# An antibody Fv against a YecH family protein

The binder covered a largely helical surface of the YecH family protein from *Photobacterium sanguinicancri*, where a leucine-rich patch sat beside a charged stretch and a polar turn. Every structure and binding effect described here was computed, not measured.

Target sequence: MTESVHAHNVLNMLLEDGADFTLASLRQAVVTQFGDDVRFYTCSQQGLTFDALLAFLLDRRKVIQDGDKITANRDRMCSH

Starting Fv: VH: QVQLVQSGAEVKKPGSSVKVSCKASGGSIRDGAVSWVRQAPGQGLEWMGGIFPFLDILNYAQKFQGRVTITADESTSTAYMELSSLRSEDTAVYYCARSNPGQYGFFAIWGQGTMVTVSS VL: DIQMTQSPSTLSASVGDRVTITCRASRDIEEGLAWYQQKPGKAPKLLIYLADELESGVPSRFSGSGSGTEFTLTISSLQPDDFATYYCQQSFDLSGLTFGGGTKVEIK

Structure prediction before any mutation:
């Protein structure tokens, strides 16, 4: 894959009705949908691995870790 | 409450290496990134690199690329930083620091610091 | 690397003063900024993360503001315990974290 994937695709996966992800199941879903060499971009960053993207999203509180569970933080999605 | 306890002060000759340990008690090092930050006498803070085993992240600051090795042993809850090819300007206090659970770049917990003196 | 420029480098103030310290990033870092306090011989202490979020246990006289490239740390009424050196740090680029040069707040 030579194209980068926008980070919002991962957020959309987390926002779907009935989403129930751990880190492992989210990583597998990302690999299944985008390939194991996928890279992500945001408005301000490029070339992120999935793990680097997730760390960035966690630090921005756009994504929340609760034990093994990974969920979207809807309050931070619409901060504009 | 997690505490970070570092190994003791070291005096080293130029050209040698130093390995500083950072043991977490009261929690797992898996829950947050462990970074290494140094401070030369009278100077500011300088990030050297960090490891976060939960996400398989290992990053080194460009300045230290090739000289620094950061590892973690989850079974002993201990992180390590090894700096090779030591020079006199590497004389500094070396801190380990980690984030609160679920964060990576905001260092809420710090070790007590390890003084490394490089002198001939 | 993202350069972080703090000003002033040294600030003299009296107990009760409102103190403002600024931090400028060389590029847009959104809200990816932390503030630390450090006293001589001690490790840094996290005060503020995500530009304006107060760390648990930090007195409410500390506040942070800003986004993008311009950030401030404000102490609304300086206390004797607040004489220290303050550092900003960007966490926008987790592959290359950087600190500002520090601001020493001294007693007038």
């Amino acid at each position: 894959m030579t194209e980068s994937v926008h980070a919002h695709n991962v957020l959309n996966m987390l926002l779907e009705d009935g989403a129930d992800f751990t880190l492992a199941s989210l990583r597998q879903a990302v690999v299944t949908q985008f390939g194991d060499d996928v890279r992500f971009y945001t408005c301000s960053q490029q070339g992120l691995t999935f793990d680097a993207l997730l760390a960035f999203l966690l630090d921005r509180r756009k994504v929340i870790q609760d034990g093994d569970k990974i969920t979207a933080n809807r309050d931070r999605m619409c901060s504009h | 409450q997690v505490q970070l306890v570092q190994s003791g002060a070291e005096v080293k000759k130029p050209g040698s290496s130093v390995k500083v340990s950072c043991k977490a008690s009261g929690g797992s090092i898996r829950d947050g990134a462990v970074s290494w930050v140094r401070q030369a006498p009278g100077q500011g803070l300088e990030w050297m690199g960090g490891i976060f085993p939960f996400l398989d992240i290992l990053n080194y600051a460009q300045k230290f690329q090739g000289r620094v090795t950061i590892t973690a042993d989850e079974s002993t809850s201990t992180a390590y930083m090894e700096l090779s090819s030591l020079r006199s300007e590497d004389t500094a206090v070396y801190y380990c620091a980690r984030s609160n659970p679920g964060q990576y770049g905001f260092f809420a917990i710090w070790g007590q610091g390890t003084m490394v003196t490089v002198s001939s | 690397d993202i350069q972080m420029t703090q000003s002033p480098s040294t600030l003299s103030a009296s107990v009760g003063d409102r103190v403002t310290i600024t931090c400028r990033a060389s590029r847009d870092i959104e809200e990816g900024l932390a503030w630390y306090q450090q006293k001589p011989g001690k490790a840094p202490k996290l005060l503020i993360y995500l530009a304006d979020e107060l760390e648990s246990g930090v007195p409410s006289r500390f506040s942070g503001s800003g986004s993008g490239t311009e950030f401030t740390l404000t102490i609304s009424s300086l206390q004797p315990d607040d004489f220290a050196t303050y550092y900003c740090q960007q966490s926008f680029d987790l592959s290359g974290l950087t600190f500002g040069g520090g601001t020493k707040v001294e007693i007038k």

Numbering is sequential along each chain, not by an antibody scheme. Each variant was built on and compared with the baseline, the best design up to that point.

## CDR-H3, CDR-L3 and the central helix

Heavy-chain Y104I/F106L was predicted to bind worse. The tyrosine had rested against target A55 and L58, its backbone hydrogen-bonded to D59, and the phenylalanine had covered that same aspartate. The variant could not be placed reliably, so lost aromatic packing is only a possible cause.

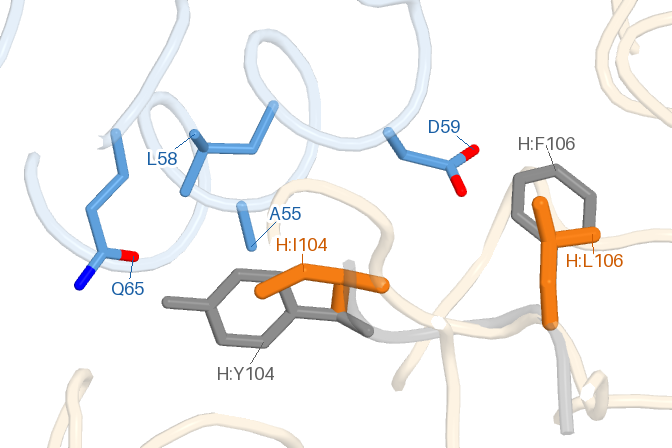
Heavy-chain Y104I/F106L, with old side chains gray, new ones orange, and target A55, L58, D59 and Q65 blue. These views use one predicted model apiece and draw its polar contacts as dashes; the discussion ignores those that don't recur across predictions.

With heavy-chain Y104F/G105P, computed binding went down sharply. Both original residues had hydrogen-bonded to target D59 through their backbones. No dependable pose emerged, but proline lacks a backbone NH and restricts loop shape, either of which could have disrupted that arrangement.

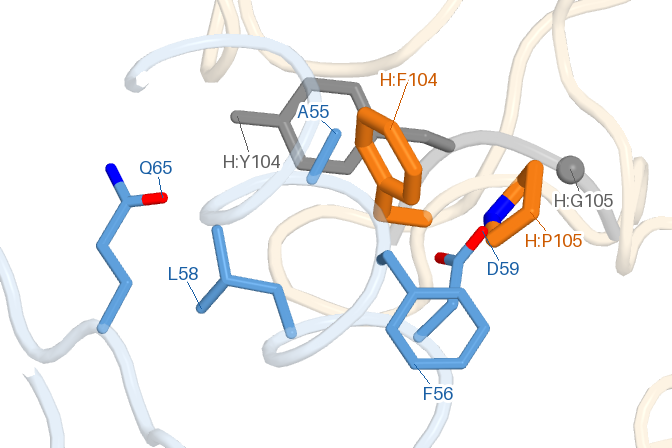
Heavy-chain Y104F/G105P overlaid on the earlier pose, near target A55, L58 and D59.

Light-chain F92D/D93H gave a predicted gain and became the baseline. The phenylalanine had lain against target S44, Q45 and F56, whereas its replacement only grazed Q45. Next door, an aspartate with no stable contact became a histidine that hydrogen-bonded to target Q45 and D59 and touched A55 and F56, plausibly outweighing the lost packing.

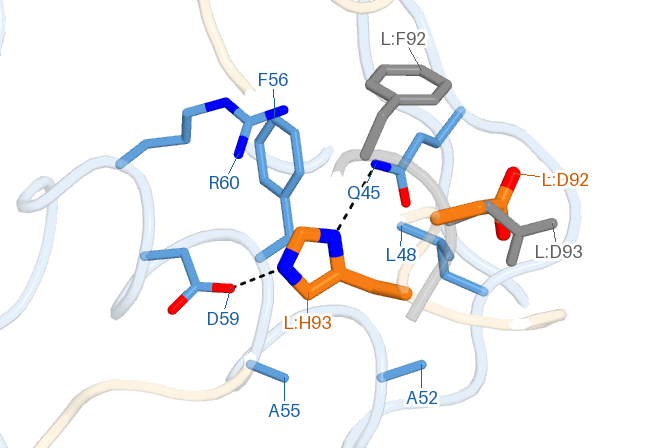
Light-chain F92D/D93H near target Q45, F56 and D59, with the old binder overlaid on the new pose.

Heavy-chain L55V/Y104L left computed binding essentially unchanged and was not kept. Valine still met target L54 and A55 but no longer reached L23. Leucine preserved the tyrosine's contact with target A55 and its backbone bond to D59, suggesting that a ring was not essential there.

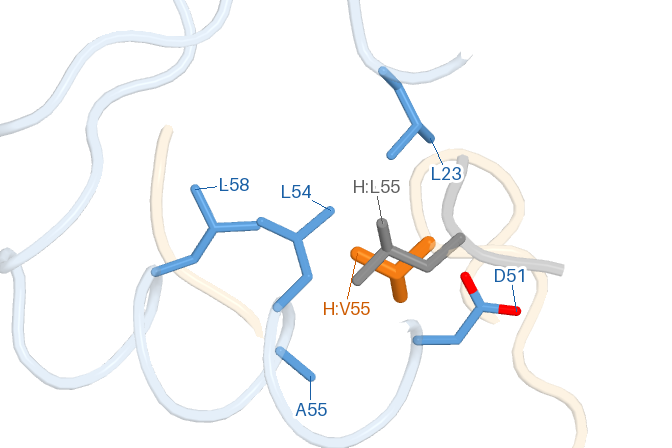
Heavy-chain L55V beside target L23, L54 and A55.

Heavy-chain F106Y with light-chain S91Y sent computed binding up, and both swaps were carried forward. The heavy-chain ring gave up its contact with target D59, while the light-chain tyrosine settled against that residue, which serine had only brushed. Heavy-chain Q103 also gained hydrogen bonds to the backbone of target L58 and D59, so some benefit may have been indirect.

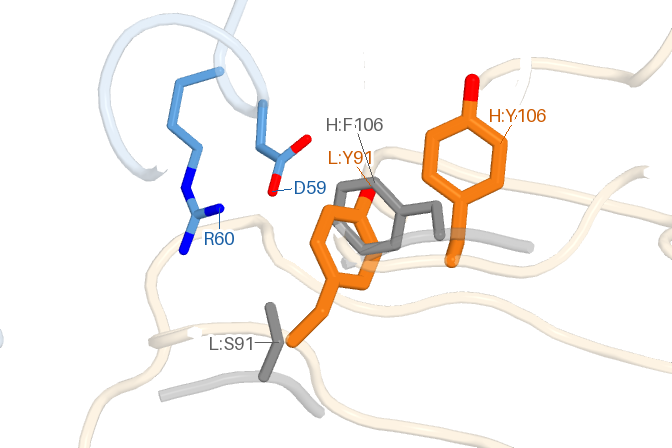
Light-chain S91Y and heavy-chain F106Y near target D59 and R60.

Heavy-chain D31H/Y104D produced a large predicted loss. The original aspartate had hardly reached target Q65, while the tyrosine had leaned on L58 and hydrogen-bonded to D59 and Q65. The variant's placement was uncertain, but a new carboxylate so near target D59 may have been repelled.

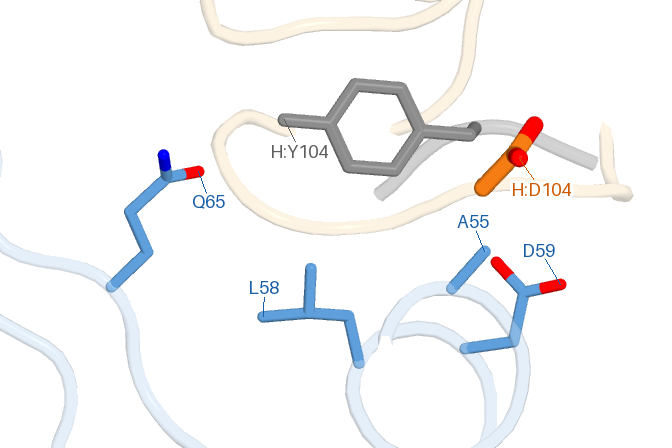
Heavy-chain Y104D near target L58, D59 and Q65.

## The arginine pair and the leucine patch

Light-chain G32S/L94T was predicted to bind much worse. Serine added a hydrogen bond to target R60, which glycine had only skimmed, and threonine met target L48 where leucine had met A55. Heavy-chain Q103 lost its bond to target D59, and heavy-chain Y104 left target L58. The new bond apparently did not offset these shifts.

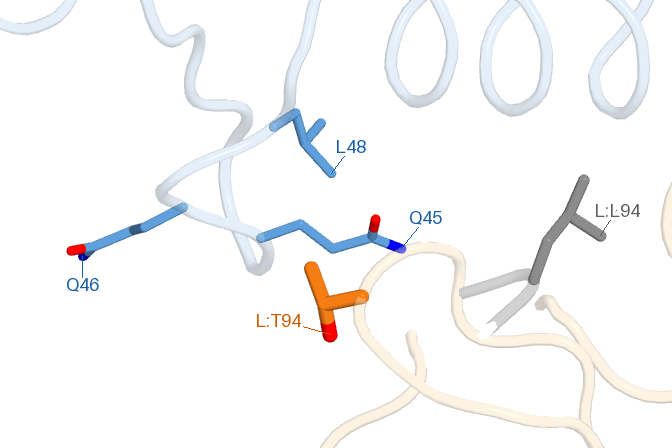
Light-chain L94T near target Q45 and L48, with the old binder overlaid on the new pose.

Light-chain G32W/L50Y drove computed binding far down. The glycine had sat at the edge of target R60, and the leucine against R60 and R61. Two bulky rings might have crowded those arginines, though there was no trustworthy pose to confirm it.

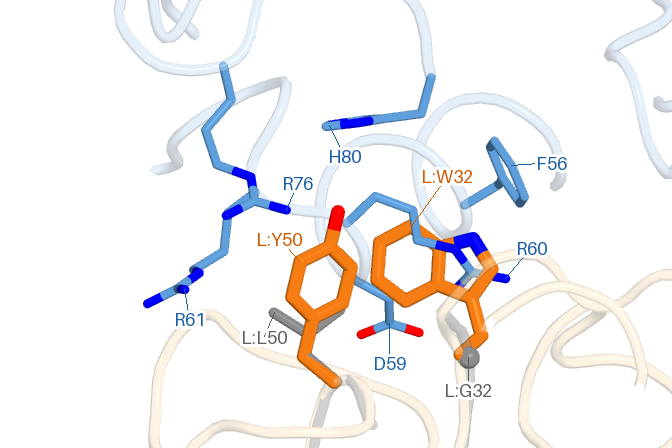
Light-chain G32W/L50Y overlaid on the earlier pose, beside target R60 and R61.

Pairing heavy-chain F54K with light-chain G32L brought a steep predicted loss. The phenylalanine had nestled among target L23, Q65 and I70, a largely nonpolar site that probably suited lysine poorly. Leucine meanwhile added bulk where glycine had bordered target R60. The new contacts could not be modelled with confidence.

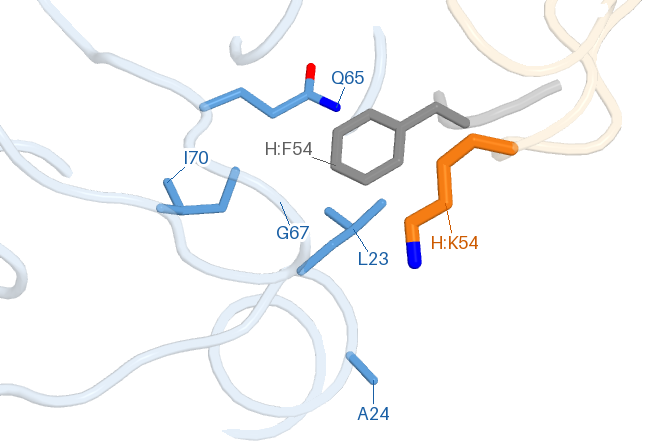
Heavy-chain F54K overlaid on the earlier pose, near target L23, Q65 and I70.

Heavy-chain Y104W with light-chain D92E was predicted to bind far worse. Tryptophan kept the backbone bond to target D59 but lost the tyrosine's contacts with L58 and Q65. The baseline aspartate had by now formed hydrogen bonds to target S44 and Q45 and a salt bridge to R60. Glutamate kept those partners but no longer packed against Q45, so both replacements may have been oversized.

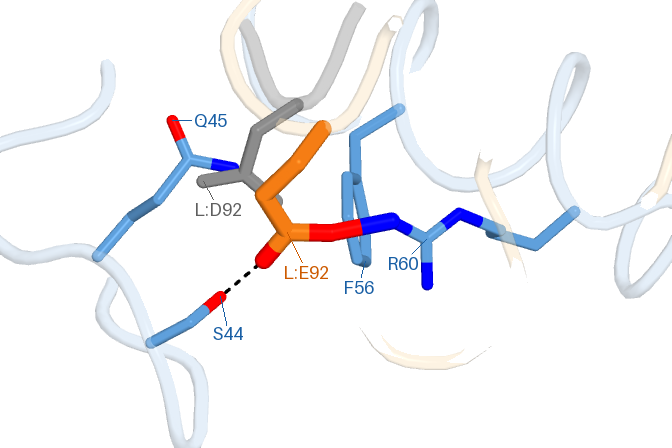
Light-chain D92E beside target S44, Q45 and R60.

With heavy-chain F54Y and light-chain E30S, computed binding dropped a long way. Tyrosine retained target L23 and Q65 but lost I70, perhaps because its hydroxyl suited that greasy spot poorly. Serine, like the glutamate before it, made only glancing contact. Elsewhere, light-chain E31 came off target R60, and light-chain D92 lost a hydrogen bond to target Q45.

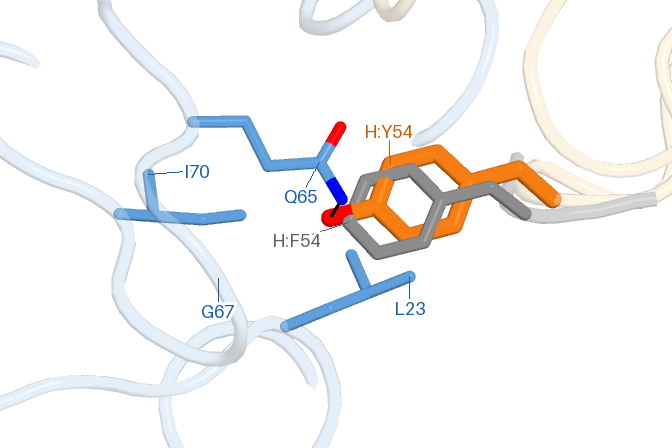
Heavy-chain F54Y among target L23, Q65 and I70.

## Around target D59 and R60

Light-chain Y91S/H93D gave a predicted loss. Serine hydrogen-bonded to target D59 instead of covering it, and aspartate gave up most of the histidine's contact with target Q45 and L48. Heavy-chain Q103 also lost its bonds to the target backbone, hinting that the tyrosine had helped position CDR-H3.

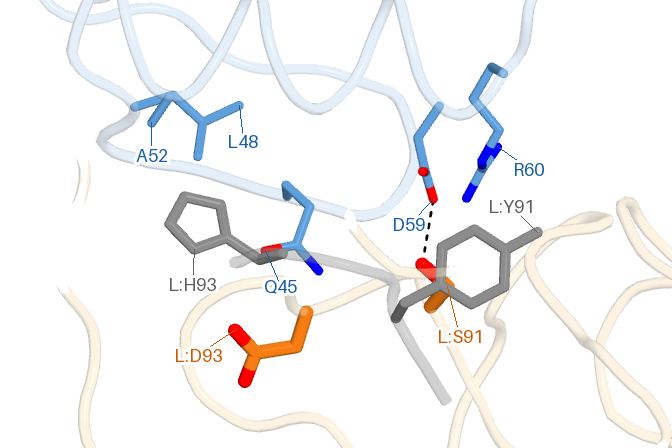
Light-chain Y91S/H93D near target Q45, L48 and D59.

Combining heavy-chain G105N with light-chain L50W made computed binding fall steeply. The glycine's backbone had hydrogen-bonded to target D59, and the leucine had lain across target R60 and R61. Neither site may have had room for a larger side chain, but the variant's position was too unsure to show this.

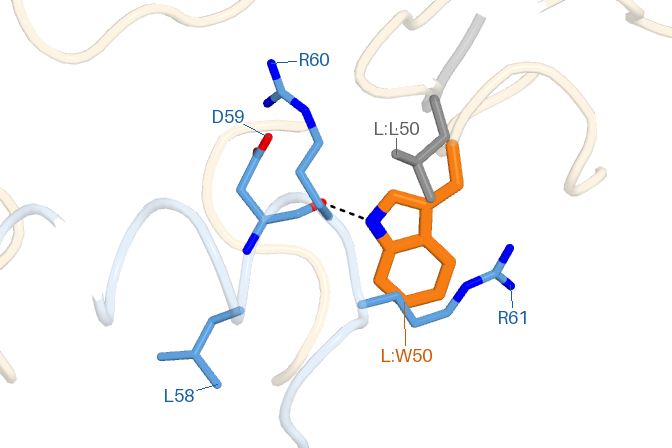
Light-chain L50W near target D59, R60 and R61.

With heavy-chain Q103D and light-chain E31S, computed binding went down. Aspartate traded the glutamine's bonds to the backbone of target L58 and D59 for a salt bridge to R61, but sat close to the like-charged D59, probably at a cost. Serine scarcely reached target R60, where glutamate had rested.

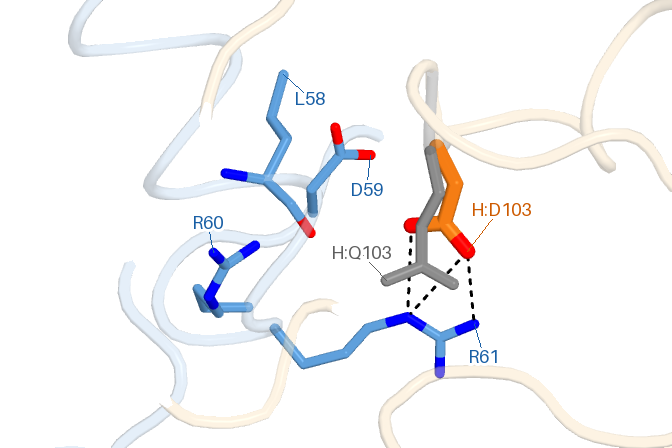
Heavy-chain Q103D beside target L58, D59 and R61.

Light-chain L50Y/L94R led to a large predicted loss. Tyrosine held onto target R60 but lost R61, and arginine lay against target Q45 rather than A55. Each leucine seems to have supplied a fit that its larger, more polar replacement missed.

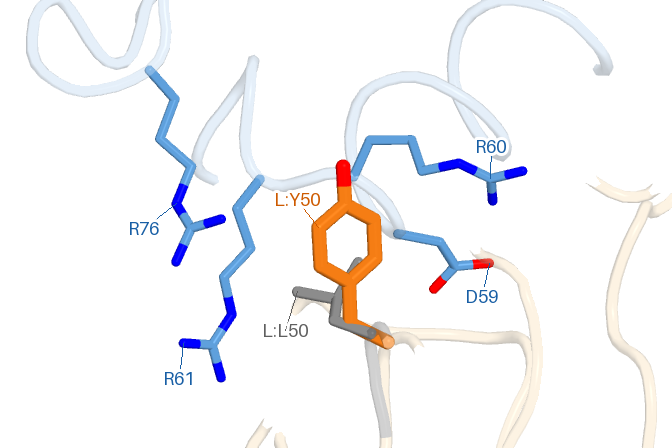
Light-chain L50Y near target R60, R61 and R76.

Light-chain G32H/D92E was predicted to bind much worse. Glycine had flanked target R60, while aspartate had linked S44, Q45 and R60. Enlarging both may have overfilled this corner, although the pose was too uncertain to tell.

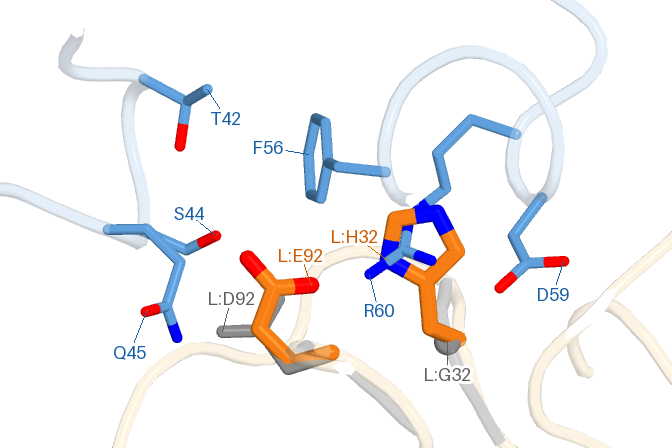
Light-chain G32H/D92E overlaid on the earlier pose, near target S44, Q45 and R60.

Heavy-chain G32P/P101T with light-chain E31D/E53D raised computed binding, and all four swaps were kept. Light-chain D31 turned simple contact with target R60 into a salt bridge, and light-chain D53 paired with target R76 where glutamate had paired with R61. The new proline made no lasting contact, and the threonine only grazed target R61. Heavy-chain F52, L55 and Y106 picked up target L58, L23 and R61, respectively. Better charge pairing is a plausible reason, but no swap was tested alone.

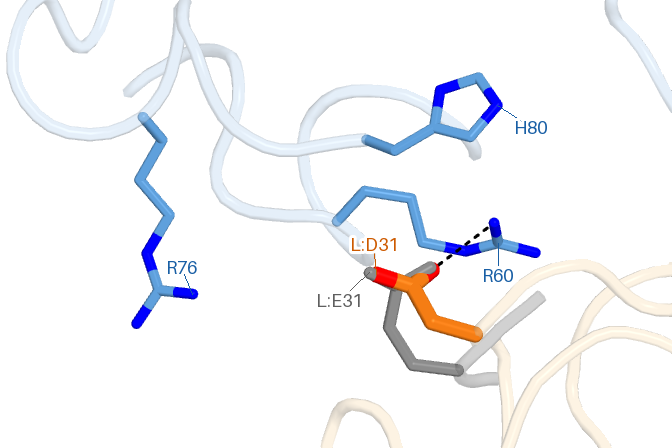
Light-chain E31D near target R60, R76 and H80.

## The whole interface

That last variant was the best overall, predicted to bind far better than the start, with moderate confidence in its modelled interface. It carried heavy-chain G32P/P101T/F106Y and light-chain E31D/E53D/S91Y/F92D/D93H.

Final Fv: VH: QVQLVQSGAEVKKPGSSVKVSCKASGGSIRDPAVSWVRQAPGQGLEWMGGIFPFLDILNYAQKFQGRVTITADESTSTAYMELSSLRSEDTAVYYCARSNTGQYGYFAIWGQGTMVTVSS VL: DIQMTQSPSTLSASVGDRVTITCRASRDIEDGLAWYQQKPGKAPKLLIYLADDLESGVPSRFSGSGSGTEFTLTISSLQPDDFATYYCQQYDHLSGLTFGGGTKVEIK

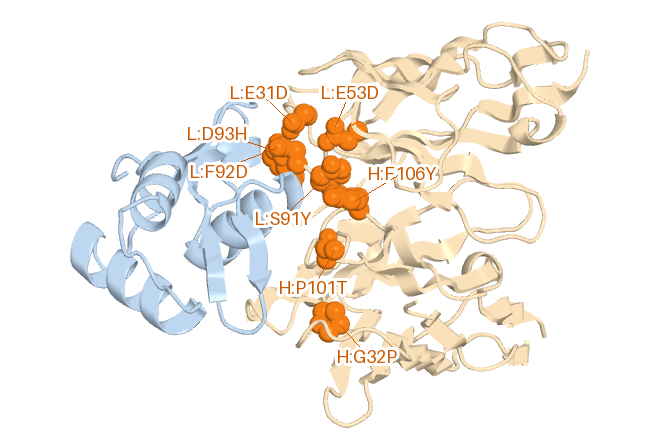
The final complex, with the target pale blue, the binder pale orange and side chains changed from the start as orange spheres.

The predictions favored nonpolar side chains at heavy-chain 54 and 55, over target L23, L54 and I70. Around target D59, they favored neutral partners: heavy-chain Q103, the backbone of heavy-chain Y104 and G105, and tyrosines at heavy-chain 106 and light-chain 91. They also preferred aspartates at light-chain 31, 53 and 92 facing target R60 and R76, light-chain H93 against target Q45, and leucines at light-chain 50 and 94.

Because swaps always came in groups, the warnings are inferences. Predicted losses accompanied acids at heavy-chain 103 or 104, polar groups at heavy-chain 54, rings at light-chain 50, glutamate at light-chain 92, and every replacement tried for light-chain G32 or heavy-chain G105.